The target is a bacterial acyl carrier protein: MTVTANETFAADAVAAHLKQFIVDALFIDMEPAEITDDMLLGTDVGVDSLGFAELLAHLEDEYGISVTDGEFVPDNFATVGRIVALVGRKLAG

The starting design is an 88-residue minibinder: SEEEELRELLERYREASEHVMGKYPEGSRVYRFFERMYEILDEALEREEVDIEELIEELEELKEEYPDVVEKNWPAKIHFDVVEELKR

Predicted complex (target, then binder):
Amino acid sequence: MTVTANETFAADAVAAHLKQFIVDALFIDMEPAEITDDMLLGTDVGVDSLGFAELLAHLEDEYGISVTDGEFVPDNFATVGRIVALVGRKLAG
Amino acid sequence: SEEEELRELLERYREASEHVMGKYPEGSRVYRFFERMYEILDEALEREEVDIEELIEELEELKEEYPDVVEKNWPAKIHFDVVEELKR
Repeated sequence: MTVTANETFAADAVAAHLKQFIVDALFIDMEPAEITDDMLLGTDVGVDSLGFAELLAHLEDEYGISVTDGEFVPDNFATVGRIVALVGRKLAG
Repeated sequence: SEEEELRELLERYREASEHVMGKYPEGSRVYRFFERMYEILDEALEREEVDIEELIEELEELKEEYPDVVEKNWPAKIHFDVVEELKR
């Protein structure tokens, strides 16, 4: 068995990767470092409806998790910090 | 070009619709909503040029058939915000 990042969940690495994805793939006019973990992705960052759907697909592909309909809700997707927490919970389960 | 940018946007929206659709039971109203959205976008993209007015009309009709879904299902609600973008 090889040691992977998933054996020691690296929340800061997930957050950094997510911020890069948001800027690059969702075309947000910010530097990734300008996105803090507690900024509202909808209103503060400007992620639109398509962006949230693409975030969902990205998280599932990148981390091999399955986000349920009950989990794809604003409480879990409002901020980078909340998304990182969701990813951590899904990887632990 | 503007047409290429529109087509790329609709292609992403079509793929997102199919992905989100898979989160729900087959035969549920939410599944049907996203399935119909996928079909509408797919047909629009088969044309040489997208007919924006016809696309908006079809999407508005879809909303009229599934008002419960658009009102209460967060993914469907956020997908429909883009319809307002098309009207600009």

The site is mostly helical, a hydrophobic surface edged with carboxylates. From binder helix 1, Arg12 lies against target Phe27 and Leu50 and pairs with Glu54, while Tyr13 also meets Leu50. Binder His19 covers target Leu56 and Ala57 and hydrogen-bonds to Glu60, which also forms a salt bridge with binder Lys23. In the following loop, Tyr24 rests against target Asp69. Binder helix 5 sets Trp74 and Pro75 against target Phe72, and Ile78 against target Ser49 and Phe52. Nothing here has been assayed: the structures and all effects on binding are a model's predictions.

With R12W, predicted affinity is lower than for the starting design. The variant has no reliable docked position. An indole could cover target Phe27 and Leu50, but it cannot replace arginine's salt bridge to Glu54, which may explain the loss.

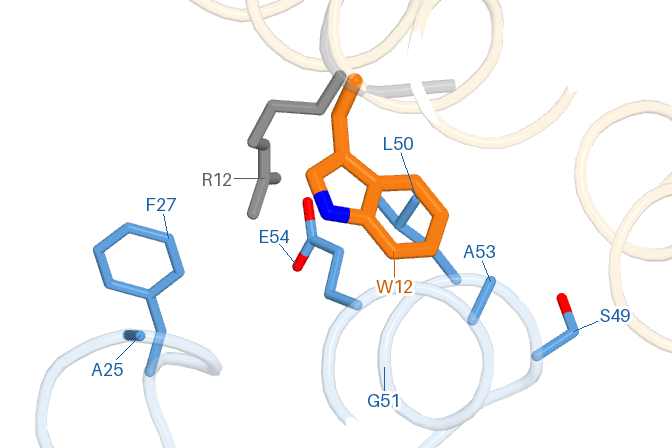
R12W overlaid on the earlier pose, with the old side chain in gray, the new one in orange and target residues, including Phe27, Leu50 and Glu54, in blue. The close-ups each come from a single predicted structure, whose polar contacts are dashed; the text follows the consensus of the predictions, so the two can differ.

R12N is also expected to reduce affinity, and again the placement is uncertain. Asparagine is short and neutral. Since neither a large aromatic nor a small polar residue substitutes, I infer that this position benefits from both reach and positive charge.

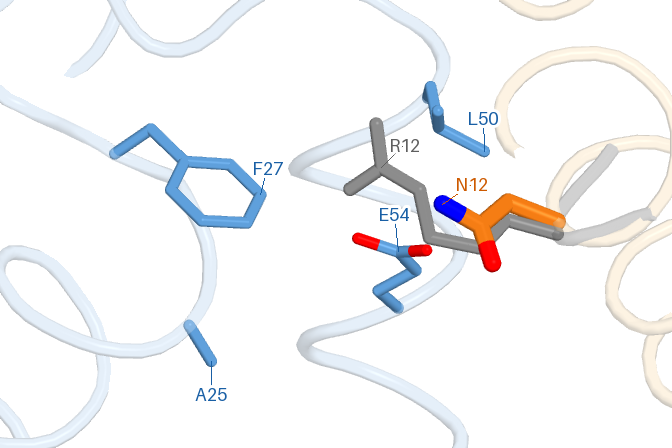
R12N overlaid on the earlier pose, near target Phe27, Leu50 and Glu54.

With K23Y, computed binding goes down. No convincing complex emerges, but tyrosine necessarily gives up the charge that lets lysine pair with target Glu60.

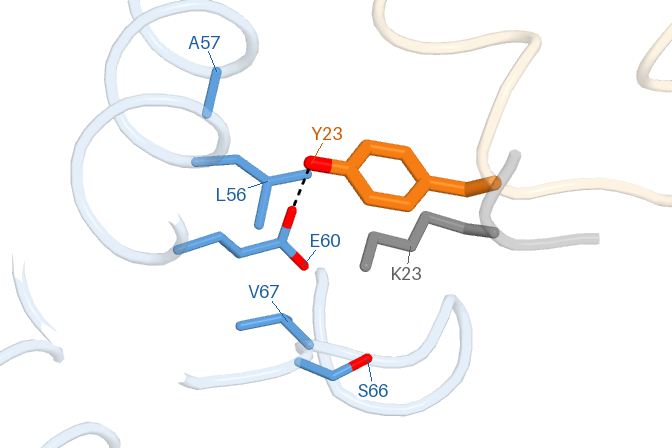
K23Y beside target Leu56, Glu60 and Val67.

Y13F+Y24W is predicted to diminish binding. It takes the hydroxyl off the ring touching target Leu50 and enlarges the ring beside target Asp69. The resulting geometry is unreliable, and neither mutation can be blamed separately.

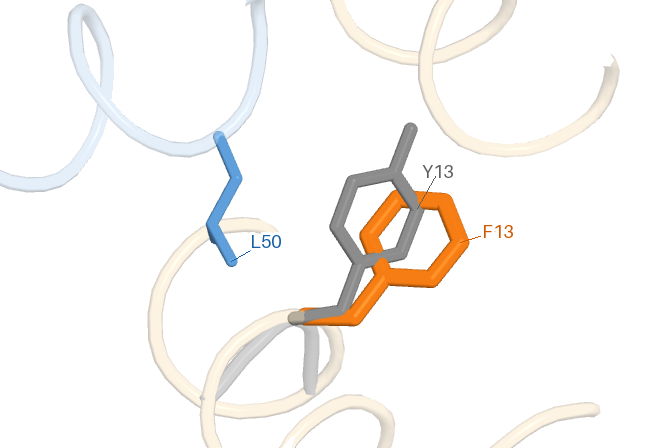
Y13F superposed on the earlier pose, next to target Leu50.

With K23R, the modelled interaction gets weaker, and the binder finds no dependable position. Arginine keeps the charge, so charge alone seems insufficient here. Perhaps lysine's compact amine fits beside target Glu60 where a guanidinium or a phenol does not.

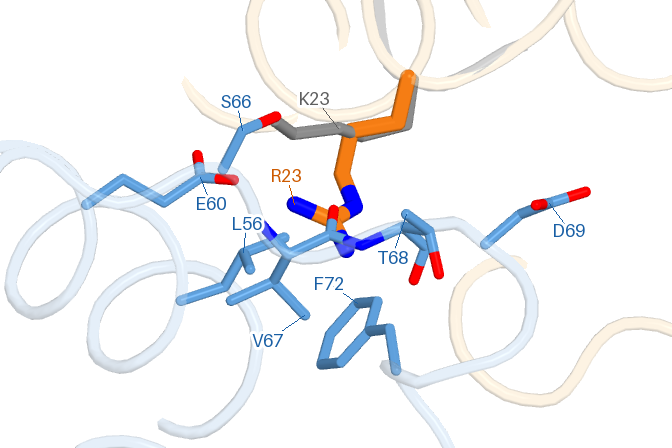
K23R superposed on the earlier pose, among target Leu56, Glu60, Val67 and Asp69.

V20L+E85R is expected to enhance affinity, and this variant replaces the starting design as the incumbent. Binder Val20 only grazes target Ala53, Leu56 and Phe72, whereas the longer leucine settles against Phe72. On helix 5, Glu85 has no lasting partner, but arginine forms a salt bridge with target Asp48, a sensible charge reversal beside an acidic surface. Either mutation, or both, could supply the gain.

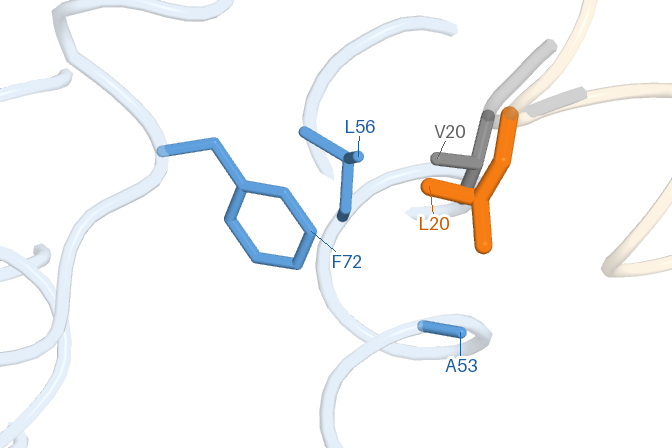
V20L facing target Ala53, Leu56 and Phe72.

With E11R+W74P, predicted affinity is much higher, and both mutations are carried forward. Binder position 11 makes no persistent contact before or after, though the added positive charge may suit the acidic target. Binder Trp74 spreads across target Phe52, Phe72, Val73 and Pro74, while its proline replacement merely brushes Phe72.

Elsewhere, binder Tyr24 and Asn73 gain hydrogen bonds to target Asp69, and binder Arg12 adds packing against target Glu54. Binder Leu20 loses its hold on Phe72, and binder Ile78 loses a backbone hydrogen bond to target Ser49. Removing the bulky indole may let the binder reseat itself, but the two mutations are not tested apart.

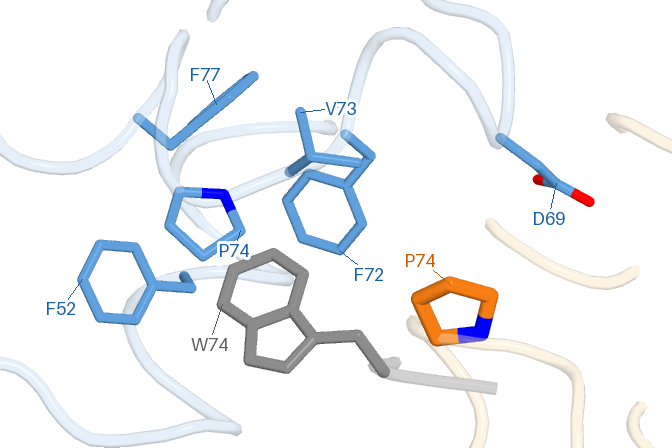
W74P near target Phe52, Asp69, Phe72, Val73 and Pro74.

Y24H leaves computed binding about the same, so the incumbent keeps its tyrosine. Histidine preserves the hydrogen bond to target Asp69 but not the packing, while binder Pro75 picks up contact with that aspartate. The hydrogen bond may matter more than which ring supplies it.

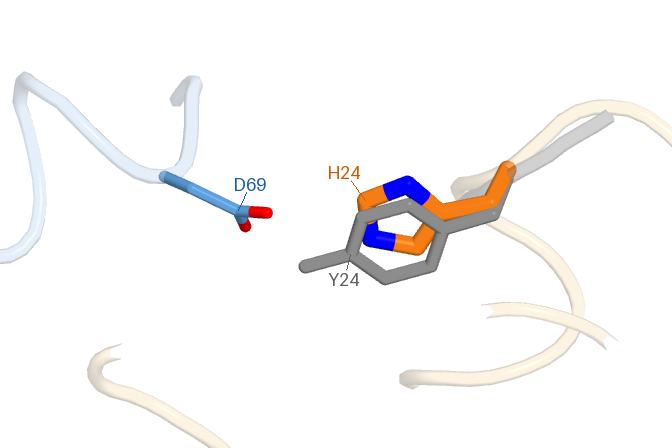
Y24H beside target Asp69.

With P75I+K77N, predicted affinity is lower. Isoleucine keeps the contact with target Phe72 and adds Leu56, but binder Lys23 loses its own contact with Leu56. Asparagine also gives up the contact that binder Lys77 makes with target Ser49. The extra hydrophobic contact apparently does not repay these losses.

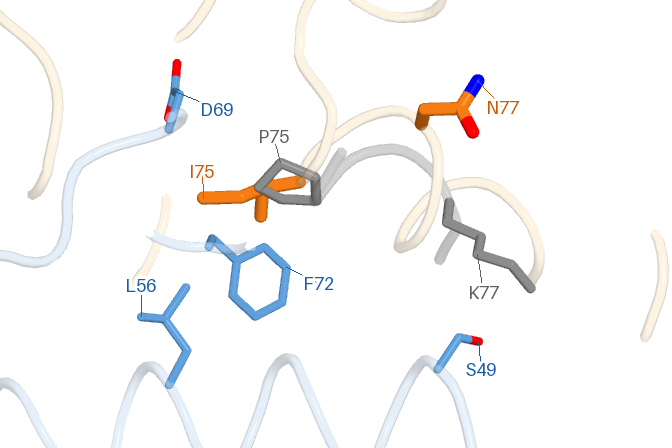
P75I+K77N with target Ser49, Leu56, Asp69 and Phe72.

H79F is predicted to diminish binding sharply. His79, on binder helix 5, has no sustained target contact, and the variant cannot be placed with confidence, so the contacts do not explain the result.

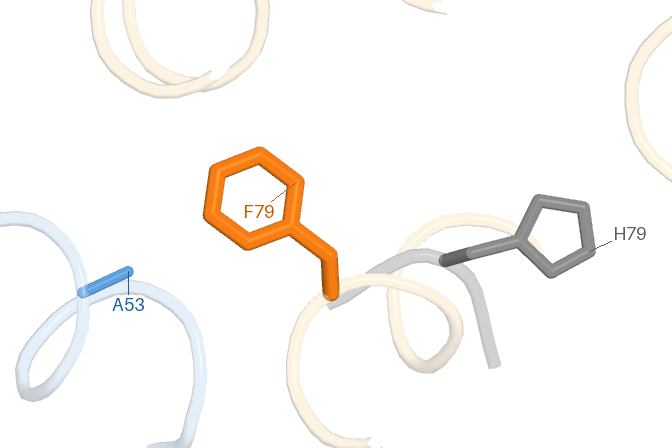
H79F near target Ala53.

With L20Q+Y24I, the modelled interaction gets much weaker, and no well-defined complex results. Glutamine puts a polar amide where binder Leu20 skims target Ala53 and Leu56, and isoleucine cannot make tyrosine's hydrogen bond to target Asp69. Either could be costly, and the latter would fit the tolerance for histidine at position 24.

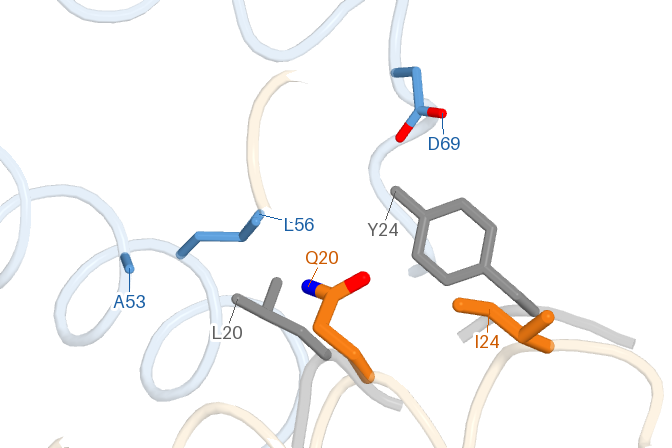
L20Q+Y24I with target Ala53, Leu56 and Asp69.

R12D+D81V is expected to reduce affinity greatly. The docking is again uncertain, but aspartate would face target Glu54 with a like charge and lacks arginine's reach over Phe27 and Leu50. On helix 5, valine cannot reproduce the hydrogen bond that the incumbent's Asp81 makes to target Ser49. Both losses are plausible contributors.

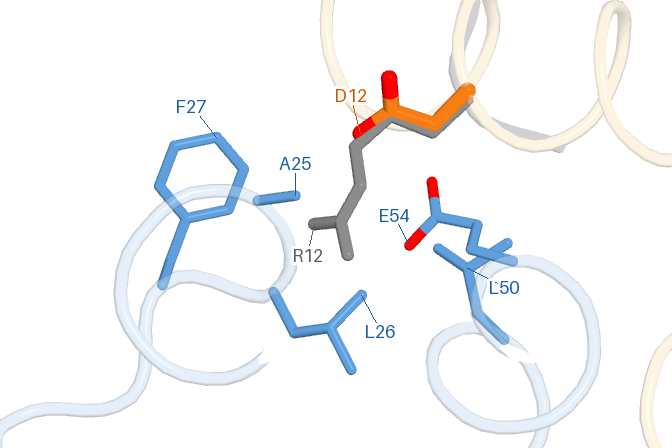
R12D overlaid on the earlier pose, near target Phe27, Leu50 and Glu54.

With P75G, computed binding goes up, giving a new incumbent. Glycine hardly reaches target Phe72, against which the proline lay, but neighbouring binder Pro74 now packs against both Phe72 and Asp69. Binder Asn73 loses its hydrogen bond to Asp69. My reading is that a smaller, more flexible residue lets this end of helix 5 settle more favorably.

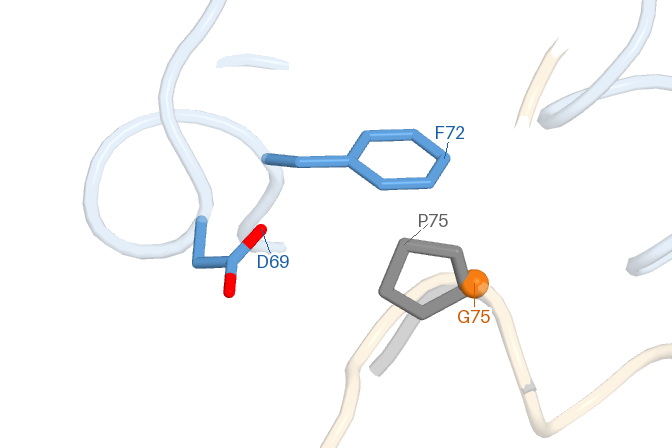
P75G beside target Asp69 and Phe72.

With D81E, predicted affinity is much lower. Glutamate still hydrogen-bonds to target Ser49 but no longer packs against it, and binder Lys23 comes away from target Leu56. Binder Asn73 regains its bond to target Asp69, and binder Ile78 adds contacts with target Ala53 and Phe72, without compensating. The extra methylene may force the binder to shift in order to keep the serine hydrogen bond.

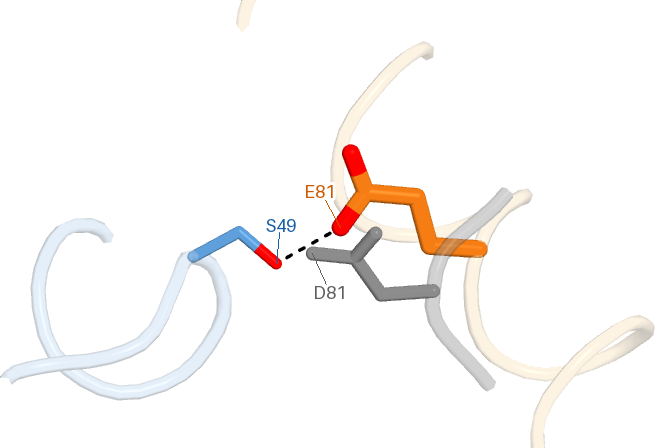
D81E next to target Ser49.

D68E+D81E is likewise predicted to diminish binding greatly relative to the incumbent. Binder position 68, on helix 4, makes no stable target contact as either acid. Glu81 again keeps the hydrogen bond to target Ser49 without the packing, binder Ile78 gains target Ala53 and Phe72, and binder Lys23 loses target Leu56.

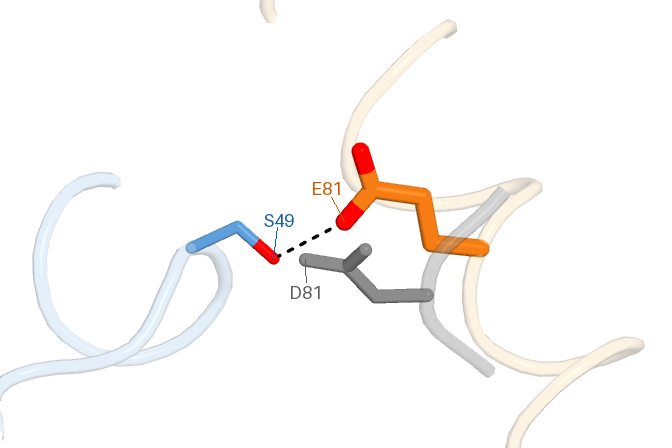
D81E in the D68E+D81E variant, with target Ser49.

With E46K+D81E, computed binding goes down steeply. Binder position 46, on helix 2, engages the target with neither charge. Glu81 behaves as before, binder Ile78 gains target Phe72, and binder Lys23 again leaves target Leu56. Since D81E alone produces a large loss, it is the likely cause in both double variants.

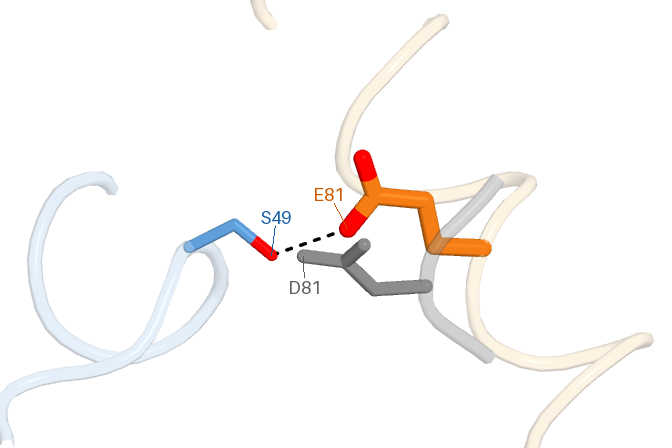
D81E in the E46K+D81E variant, with target Ser49.

The best design overall carries E11R+V20L+W74P+P75G+E85R, with a confidently modelled interface and much higher predicted affinity than the start: SEEEELRELLRRYREASEHLMGKYPEGSRVYRFFERMYEILDEALEREEVDIEELIEELEELKEEYPDVVEKNPGAKIHFDVVERLKR

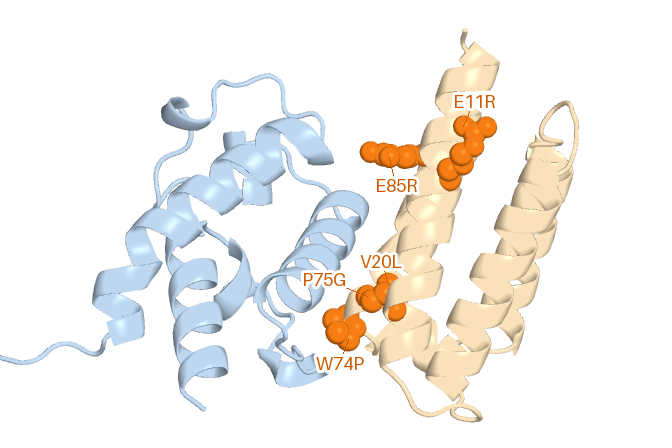
The whole final complex, with the target in pale blue, the binder in pale orange and side chains that differ from the start as orange spheres.

The predictions favor a binder that meets this target's carboxylates with long basic side chains while covering the hydrophobic surface between them. On helix 1, that means Arg12 over target Phe27, Leu50 and Glu54, and Lys23 lying on target Leu56, pairing with Glu60 and hydrogen-bonding to the Val67 backbone. Binder Tyr13 and His19 support them at target Leu50 and at Ala57 and Glu60, respectively. Position 24 appears to need a hydrogen-bond donor for target Asp69, with tyrosine and histidine both serving.

On helix 5, the favored arrangement is a compact Pro74 against target Asp69 and Phe72, followed by Gly75. Binder Ile78 and the short Asp81 hold target Ser49, and binder Arg85 pairs with target Asp48. The predictions argue against replacing binder Arg12, putting phenylalanine at 79, or combining a polar residue at 20 with an aliphatic one at 24. They also disfavor two seemingly conservative changes, arginine at 23 and glutamate at 81, where side-chain length and shape appear to matter even when the charge is kept.